# Tuning an antibody Fv against a Deinococcus YlxR domain-containing protein

Target sequence: MSFTPERTCVACRKKRPQSEMLRFRKSSEGWVMQDEDRFGRGAYVCADSPACWNEKKLRRLGRSSQRLSEQLNTRRS

Starting Fv: VH: QVQLQQSGPELVKPGASVKISCKASGYTFTKNSMNWVKQRPGQGLEWIGRIMPGSGYTNYSEKFKGKATLTADKSSSTAYMHLSSLTSVDSAVYFCARYRFSISSLYYDFYWGQGTSVTVSS VL: DILLTQSPAILSVSPGERVSLSCRASQSIGKFLHWYQQRTNGSPRPLIKYATTLESGIPSRFSGSGSGTDFTLNINSVESEDIADYFCQQSYTYPLTFGAGTKLELK

Predicted structure:
Amino acid sequence: MSFTPERTCVACRKKRPQSEMLRFRKSSEGWVMQDEDRFGRGAYVCADSPACWNEKKLRRLGRSSQRLSEQLNTRRS
Amino acid sequence: QVQLQQSGPELVKPGASVKISCKASGYTFTKNSMNWVKQRPGQGLEWIGRIMPGSGYTNYSEKFKGKATLTADKSSSTAYMHLSSLTSVDSAVYFCARYRFSISSLYYDFYWGQGTSVTVSS
Amino acid sequence: DILLTQSPAILSVSPGERVSLSCRASQSIGKFLHWYQQRTNGSPRPLIKYATTLESGIPSRFSGSGSGTDFTLNINSVESEDIADYFCQQSYTYPLTFGAGTKLELK
Repeated sequence: MSFTPERTCVACRKKRPQSEMLRFRKSSEGWVMQDEDRFGRGAYVCADSPACWNEKKLRRLGRSSQRLSEQLNTRRS
Repeated sequence: QVQLQQSGPELVKPGASVKISCKASGYTFTKNSMNWVKQRPGQGLEWIGRIMPGSGYTNYSEKFKGKATLTADKSSSTAYMHLSSLTSVDSAVYFCARYRFSISSLYYDFYWGQGTSVTVSS
Repeated sequence: DILLTQSPAILSVSPGERVSLSCRASQSIGKFLHWYQQRTNGSPRPLIKYATTLESGIPSRFSGSGSGTDFTLNINSVESEDIADYFCQQSYTYPLTFGAGTKLELK
């Protein structure tokens, strides 16, 4: 059995391998999408379920939720 | 060239189990989800569930929890679906379908196997 | 679960006619709606992805439109090889769901 770190999606609350999720990190300007490296604690969202990119479901990210929802939905191509 | 080769037709009695295989080639097996879909005559298509072969993560339609179990063998690039406690409503054609997935580009497309007919005879 | 309702269930046409097939979602799914063609005893063949993007190798007489809840597949001049079942599928959320399909047949 391969052990891969699991994380909980902030939108749907399902626990999944982090390799299948997009990661946000907390910065001084709120939550931002993390490109490659991961440091410390982050927030995760399912990468393969656009329903999880909905602003209301991202509200645990506070005032960042609208901007990140828009960012996620514009990355699809 | 992507190919999904499914195992042959199954004729079984009620109460039995079957295990359908789907051998993949022409793409990176571990980086794409393998989906399973049921099609009964006149009933359309029902998504059963999916497996991510790299991690072993599975996600099932609620209707098929307890009915279907998905596994994958990375060394042979083969996905499996086990169906238990078969009854007449389980008679159908079952497709495997690779759902192409890329976190960086978010490209999604299905490539479908040829289907496996399962007939449950009374 | 997201219900996809297709209409009509059966559509009888003559070659050369323009047809429109409808798919309606029970909630907004953005553009995460895909169209497939399935001939008798065949596997589903992708036609349109993301509501409007034509798959490679699909004739230009096929097109898709819509977003949100209302989607349309158009065939601007039906040919005899287009006789098949057509169904929509959403990839917005799990479980993935399919419409019941529209059977296209010749008069």

The site on this YlxR domain-containing protein comprised two regions of the fold and the chain's end: K15–P17 and S19–L22 in strands and a loop, A47–A51, W53 and N54 around a helix, and L72, N73 and R75–S77 at the C terminus.

Binder residues carry H: for the heavy chain or L: for the light chain, and target residues have no prefix. Numbering is sequential along each chain. Every structure and effect described here comes from a computed prediction, not a measurement. The starting Fv, which could not be placed reliably on the target, served as the first running best.

## Trial 1

H:S55G + L:Y92L weakened the modelled interaction and was dropped. The swaps removed a hydroxyl-bearing side chain from CDR-H2 and an aromatic ring from CDR-L3. Neither design had a dependable pose, so contacts could not explain the loss.

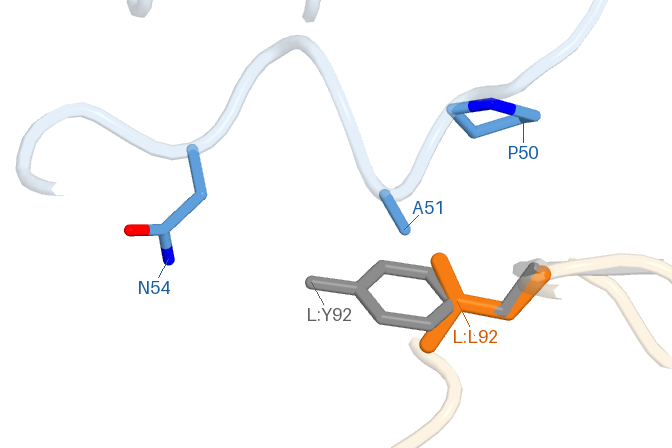
L:Y92L is shown with target P50, A51 and N54, with the old side chain gray, the new one orange and target residues blue. Throughout, dashed lines are the polar contacts of just the one model drawn; a bond that most other predictions lack is treated as absent in the text.

## Trial 2

With H:Y108M + L:Y92W, the modelled interaction stayed about the same, and the starting Fv was retained. CDR-H3 traded a ring for flexible methionine, while CDR-L3 gained a larger ring. The pose remained uncertain, and the swaps may have been neutral or may have cancelled.

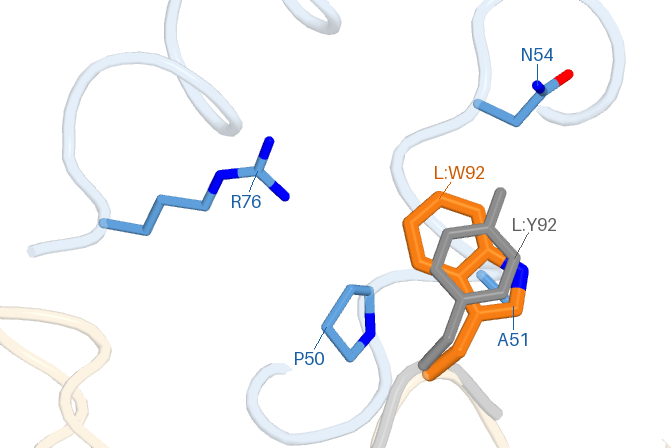
L:Y92W is shown with target P50, A51, N54 and R76.

## Trial 3

H:S55D + L:I29V + L:P95T gave a weaker modelled interaction and was discarded. It added negative charge to CDR-H2, shortened a CDR-L1 side chain and removed a backbone-restraining proline from CDR-L3. Without a settled pose, the cause was unclear.

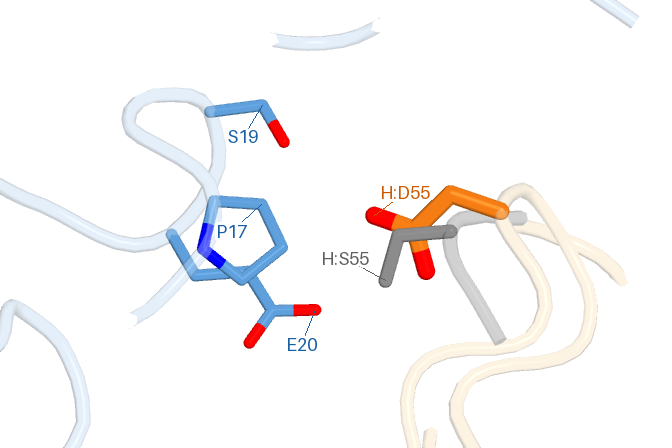
H:S55D is shown with target P17, S19 and E20.

## Trial 4

After H:M52F + H:Y108N + L:Y92L, the modelled interaction weakened, so the running best stood. CDR-H2 gained a ring, while CDR-H3 and CDR-L3 each lost one. No trustworthy contacts were available to separate these effects.

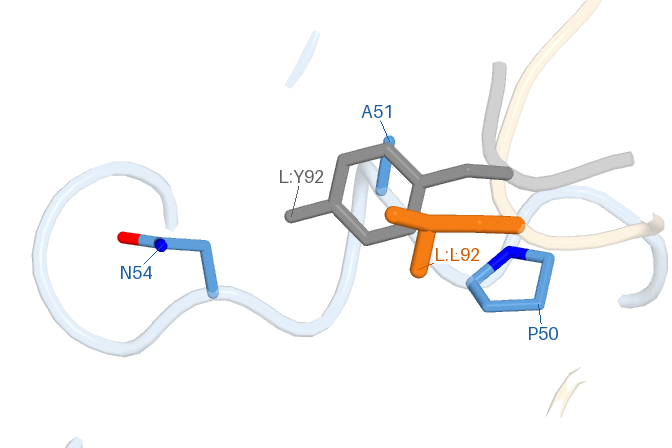
L:Y92L is shown beside target P50, A51 and N54.

## Trial 5

L:Y92I alone made the modelled interaction weaker and was not kept. The pose was still unresolved, but this result and the earlier leucine and tryptophan combinations suggested that the position suited a large aromatic side chain better than a branched aliphatic one.

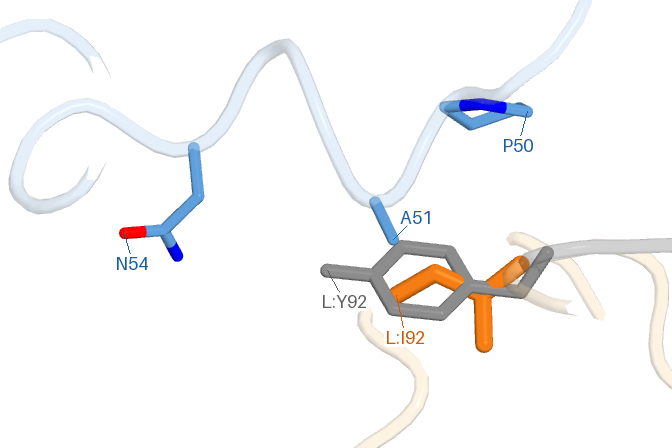
L:Y92I is shown with target P50, A51 and N54.

## Trial 6

H:I103L + H:S105W + L:F32Y strengthened the modelled interaction and became the running best. A defined pose now emerged. In CDR-H3, H:L103 rested against target L22 and made a backbone hydrogen bond to R75, while H:W105 lay against R75. In CDR-L1, L:Y32 met P50 and W53 and hydrogen-bonded to N73.

Each pairing was chemically plausible: leucines pack well together, tryptophan offers arginine a broad face, and tyrosine supplies a hydroxyl that phenylalanine lacks. Because the swaps arrived together, none could take the credit alone.

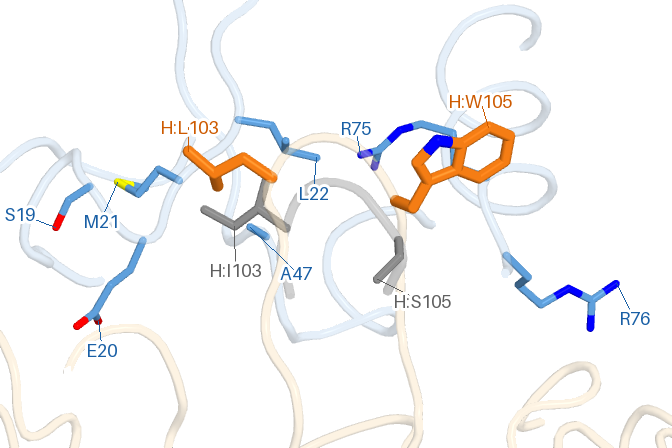
H:I103L + H:S105W is shown with target residues including M21, L22, R75 and R76.

## Trial 7

L:G30N + L:Y94F produced a stronger modelled interaction and was carried forward. In CDR-L1, L:N30 grazed target N73, where glycine had made no consistent contact. In CDR-L3, L:F94 brushed D48, as tyrosine had, and also S49. Meanwhile, H:W105 lost its packing against R75, and H:L106 against R76. These contacts did not account for the gain.

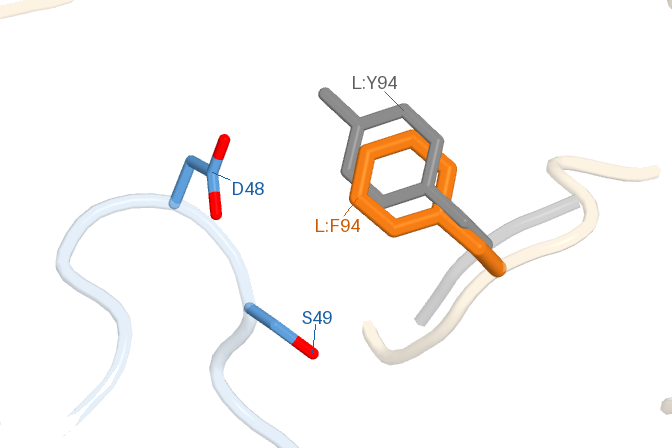
L:Y94F is shown with target D48 and S49.

## Trial 8

With H:Y108F, the modelled interaction grew stronger, giving a new running best. The CDR-H3 tyrosine had leaned on target P50, whereas phenylalanine reached D48, P50 and W53. This swap isolated the removal of a hydroxyl, which probably let the ring settle more closely against the largely nonpolar surface of P50 and W53.

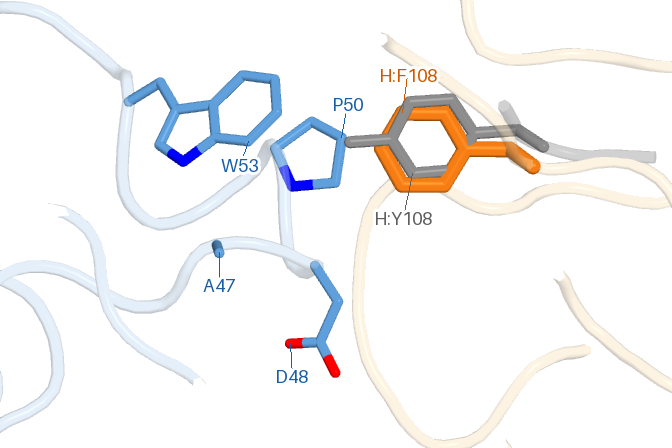
H:Y108F is shown with target A47, D48, P50 and W53.

## Trial 9

H:F101L + H:F108I + L:Y32F sharply weakened the modelled interaction and was rejected. Beforehand, H:F101 in CDR-H3 had covered target E20, A47 and D48, H:F108 had met D48, P50 and W53, and L:Y32 had hydrogen-bonded to N73. Afterwards, no reliable pose remained. Losing either heavy-chain ring or the light-chain hydroxyl could have contributed.

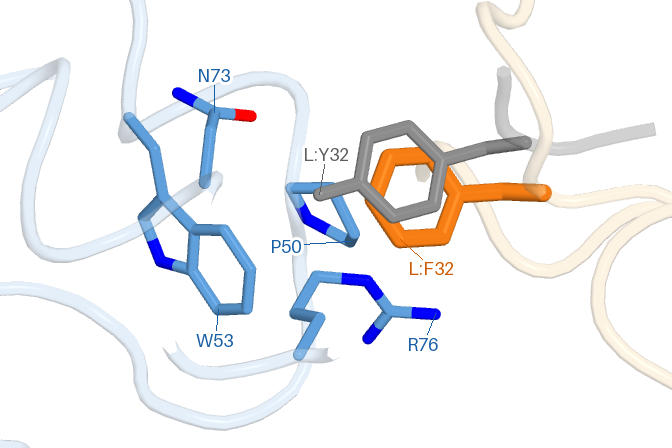
L:Y32F is shown with target P50, W53, N73 and R76.

## Trial 10

Under L:Y32W + L:Y50F + L:S91L, the modelled interaction became much weaker, and the running best was unchanged. L:W32 lay against target P50 and W53 but lacked tyrosine's hydrogen bond to N73. In CDR-L2, L:F50 only skimmed S77, against which tyrosine had packed. In CDR-L3, L:L91 made the same marginal contact with P50 as serine. The missing hydrogen bond was a plausible cause, though not an isolated one.

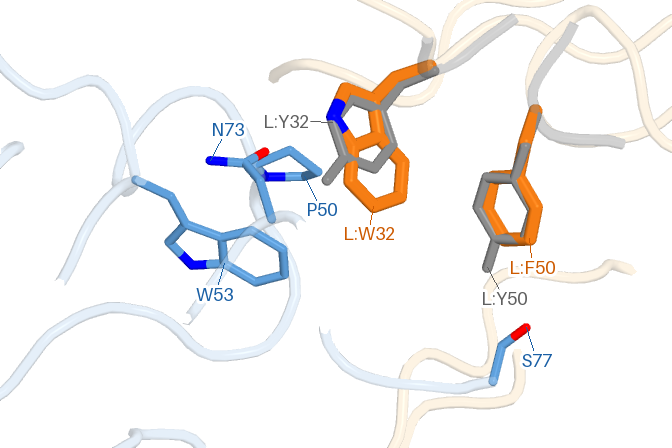
L:Y32W + L:Y50F is shown with target P50, W53, N73 and S77.

## Trial 11

H:F101L + L:Y92F + L:T93Y left the modelled interaction far weaker and was abandoned. The Fv could no longer be placed with confidence. Previously, L:Y92 had packed against target P50 and A51, its backbone hydrogen-bonded to that of A51, while L:T93 had lightly touched S49 and A51. H:F101L was shared with trial 9, casting suspicion on the loss of that ring without clearing the light-chain swaps.

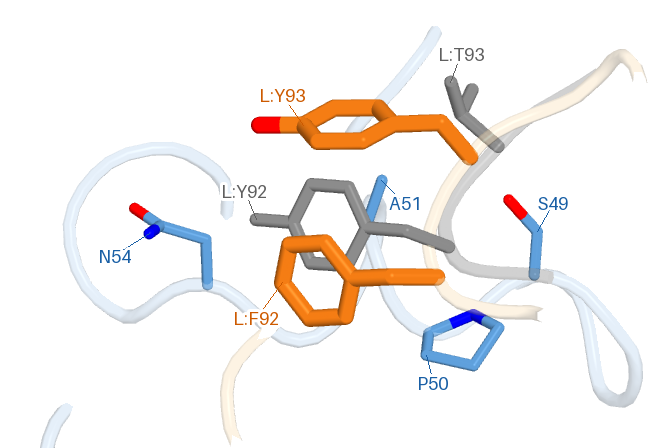
L:Y92F + L:T93Y is shown with target S49, P50, A51 and N54.

## Trial 12

H:W105S + L:N30D greatly weakened the modelled interaction and was set aside. In the running best, H:W105 lay against target R76 and S77, whereas serine only grazed R75 and R76. L:D30 kept a faint contact with N73, and L:F94 gained packing against D48. Serine was probably too small to cover the target's tail, although the added light-chain charge may also have mattered.

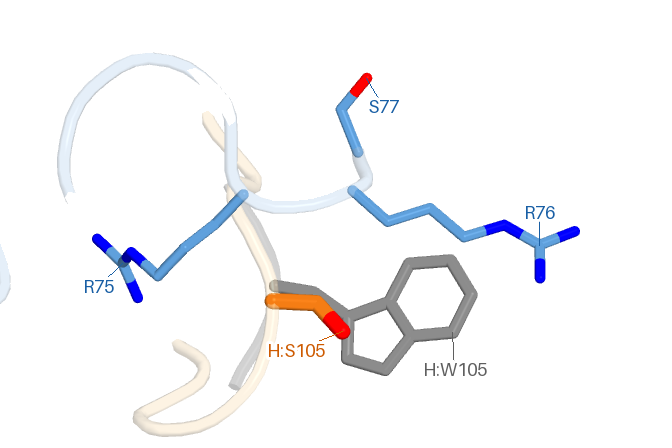
H:W105S is shown with target R75, R76 and S77.

## Trial 13

H:W105Y + L:Y50P made the modelled interaction stronger, and both swaps entered the running best. H:Y105 still packed against target R76 but no longer against S77. L:P50 also gave up S77 and had no consistent target contact. The lost contacts did not explain the improvement, but comparison with trial 12 suggested that a ring beside R76 was useful and need not be tryptophan.

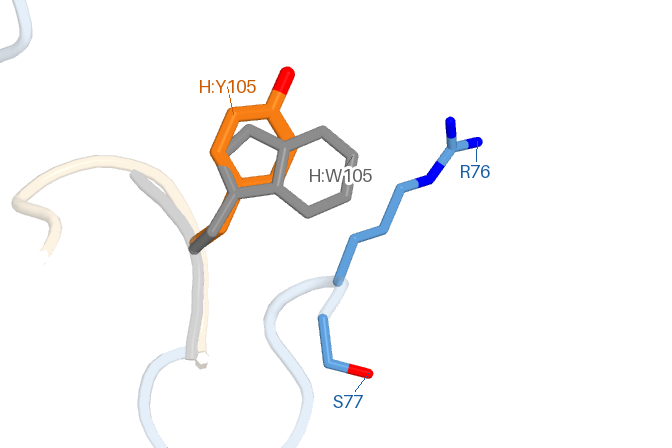
H:W105Y is shown with target R76 and S77.

## Trial 14

With H:S55Q + L:Y92H, the modelled interaction was much weaker, and neither swap was kept. H:S55 had sat against target P17 and hydrogen-bonded to E20, but the longer glutamine packed against and bonded to T4 instead. L:H92 preserved the P50 and A51 contacts, including the backbone hydrogen bond. This pointed toward the loss of serine's short-range fit, though a cost from histidine could not be excluded.

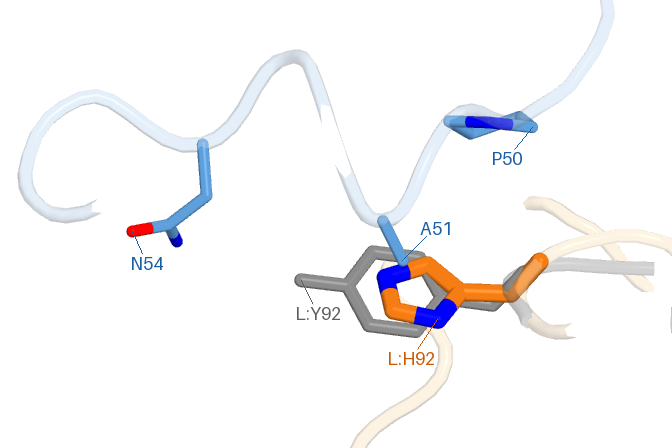
L:Y92H is shown with target P50, A51 and N54.

## Trial 15

H:S55L + H:F101N + L:Y92L weakened the modelled interaction severely and was discarded. No dependable pose survived. The swaps removed the hydroxyl near target E20, the ring over E20, A47 and D48, and the ring at P50 and A51. Each loss echoed an earlier setback, but their contributions could not be separated.

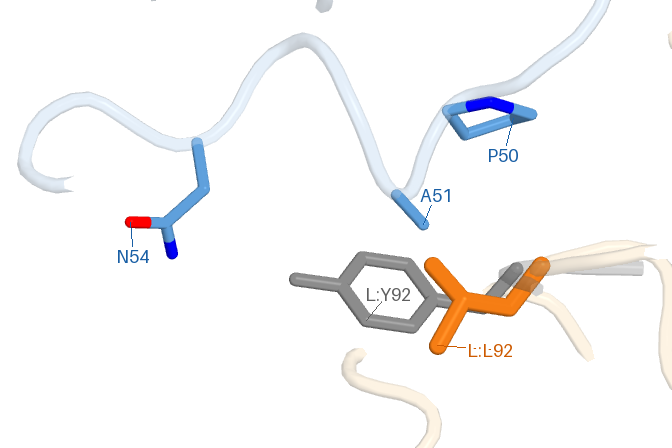
L:Y92L is shown alongside target P50, A51 and N54.

## Trial 16

Following H:M52F + L:Y32D, the modelled interaction became far weaker, so the running best stood. H:F52 packed against target E20, as methionine had. L:D32 kept P50 and formed a salt bridge with R76, but lost W53 and N73.

Elsewhere, H:L106 gained packing against L22 and L72, and H:F108 against A47. However, H:F101 lost E20, H:Y105 lost R76, and the backbone hydrogen bond between H:L106 and R76 disappeared. The new salt bridge apparently did not compensate for this rearrangement.

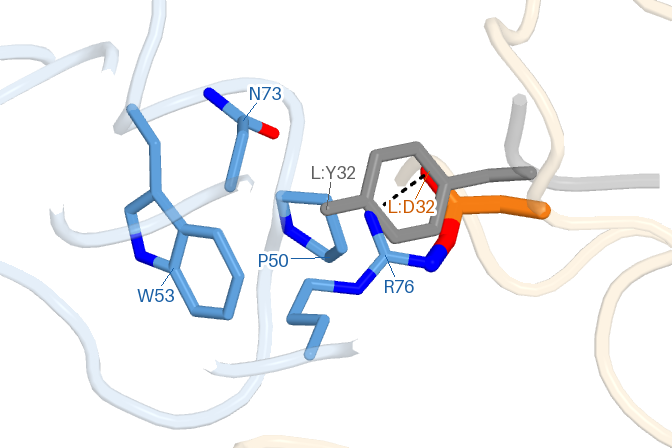
L:Y32D is shown with target P50, W53, N73 and R76.

## The final design

The overall best came from trial 13: VH: QVQLQQSGPELVKPGASVKISCKASGYTFTKNSMNWVKQRPGQGLEWIGRIMPGSGYTNYSEKFKGKATLTADKSSSTAYMHLSSLTSVDSAVYFCARYRFSLSYLYFDFYWGQGTSVTVSS VL: DILLTQSPAILSVSPGERVSLSCRASQSINKYLHWYQQRTNGSPRPLIKPATTLESGIPSRFSGSGSGTDFTLNINSVESEDIADYFCQQSYTFPLTFGAGTKLELK

Relative to the start, it carried H:I103L + H:S105Y + H:Y108F + L:G30N + L:F32Y + L:Y50P + L:Y94F. Its modelled interaction was far stronger, and its interface was predicted with moderate confidence.

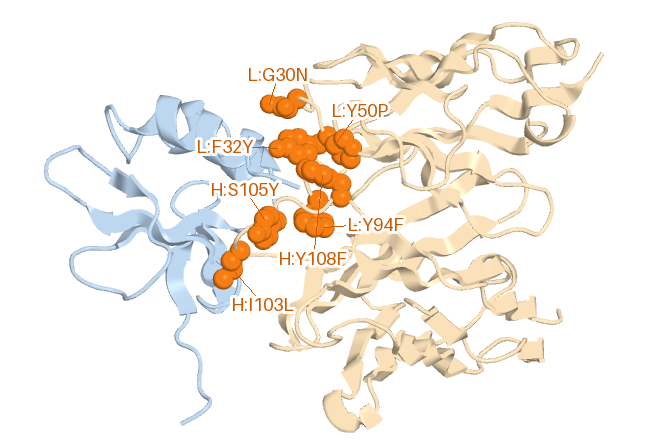
The final complex is shown with the target pale blue, the binder pale orange and side chains that differ from the start as orange spheres.

## What this target wants from a binder

The predictions favored aromatic side chains around target A47–W53. These included H:F101 over E20, A47 and D48, L:Y92 at P50 and A51, and L:Y32, which combined packing against P50 and W53 with a hydrogen bond to N73. Phenylalanine over tyrosine at H:108 was the only improvement isolated by a single swap, although that residue was not among the final model's main contacts.

Along the target's tail, the favored design combined nonpolar packing with backbone hydrogen bonds. H:L103 met M21 and L22 and bonded to R75, while H:L106 met W53 and R75 and bonded to R76. H:Y105 and H:Y107 covered R76 and S77, respectively, and L:K31 bonded to the backbone of N73.

In CDR-H2, the predictions favored small, polar H:S55 beside P17 and E20. Around it, H:M52 met E20, H:Y57 met R16, and H:R50 formed a salt bridge with D48 despite lying near the like-charged R16.

The predictions disfavored isoleucine at L:92. They also disfavored combinations that removed the ring at H:101 or L:92, replaced H:S55 or L:Y32, or shrank H:105 to serine, though these warnings rested on grouped swaps and were less certain for any one position.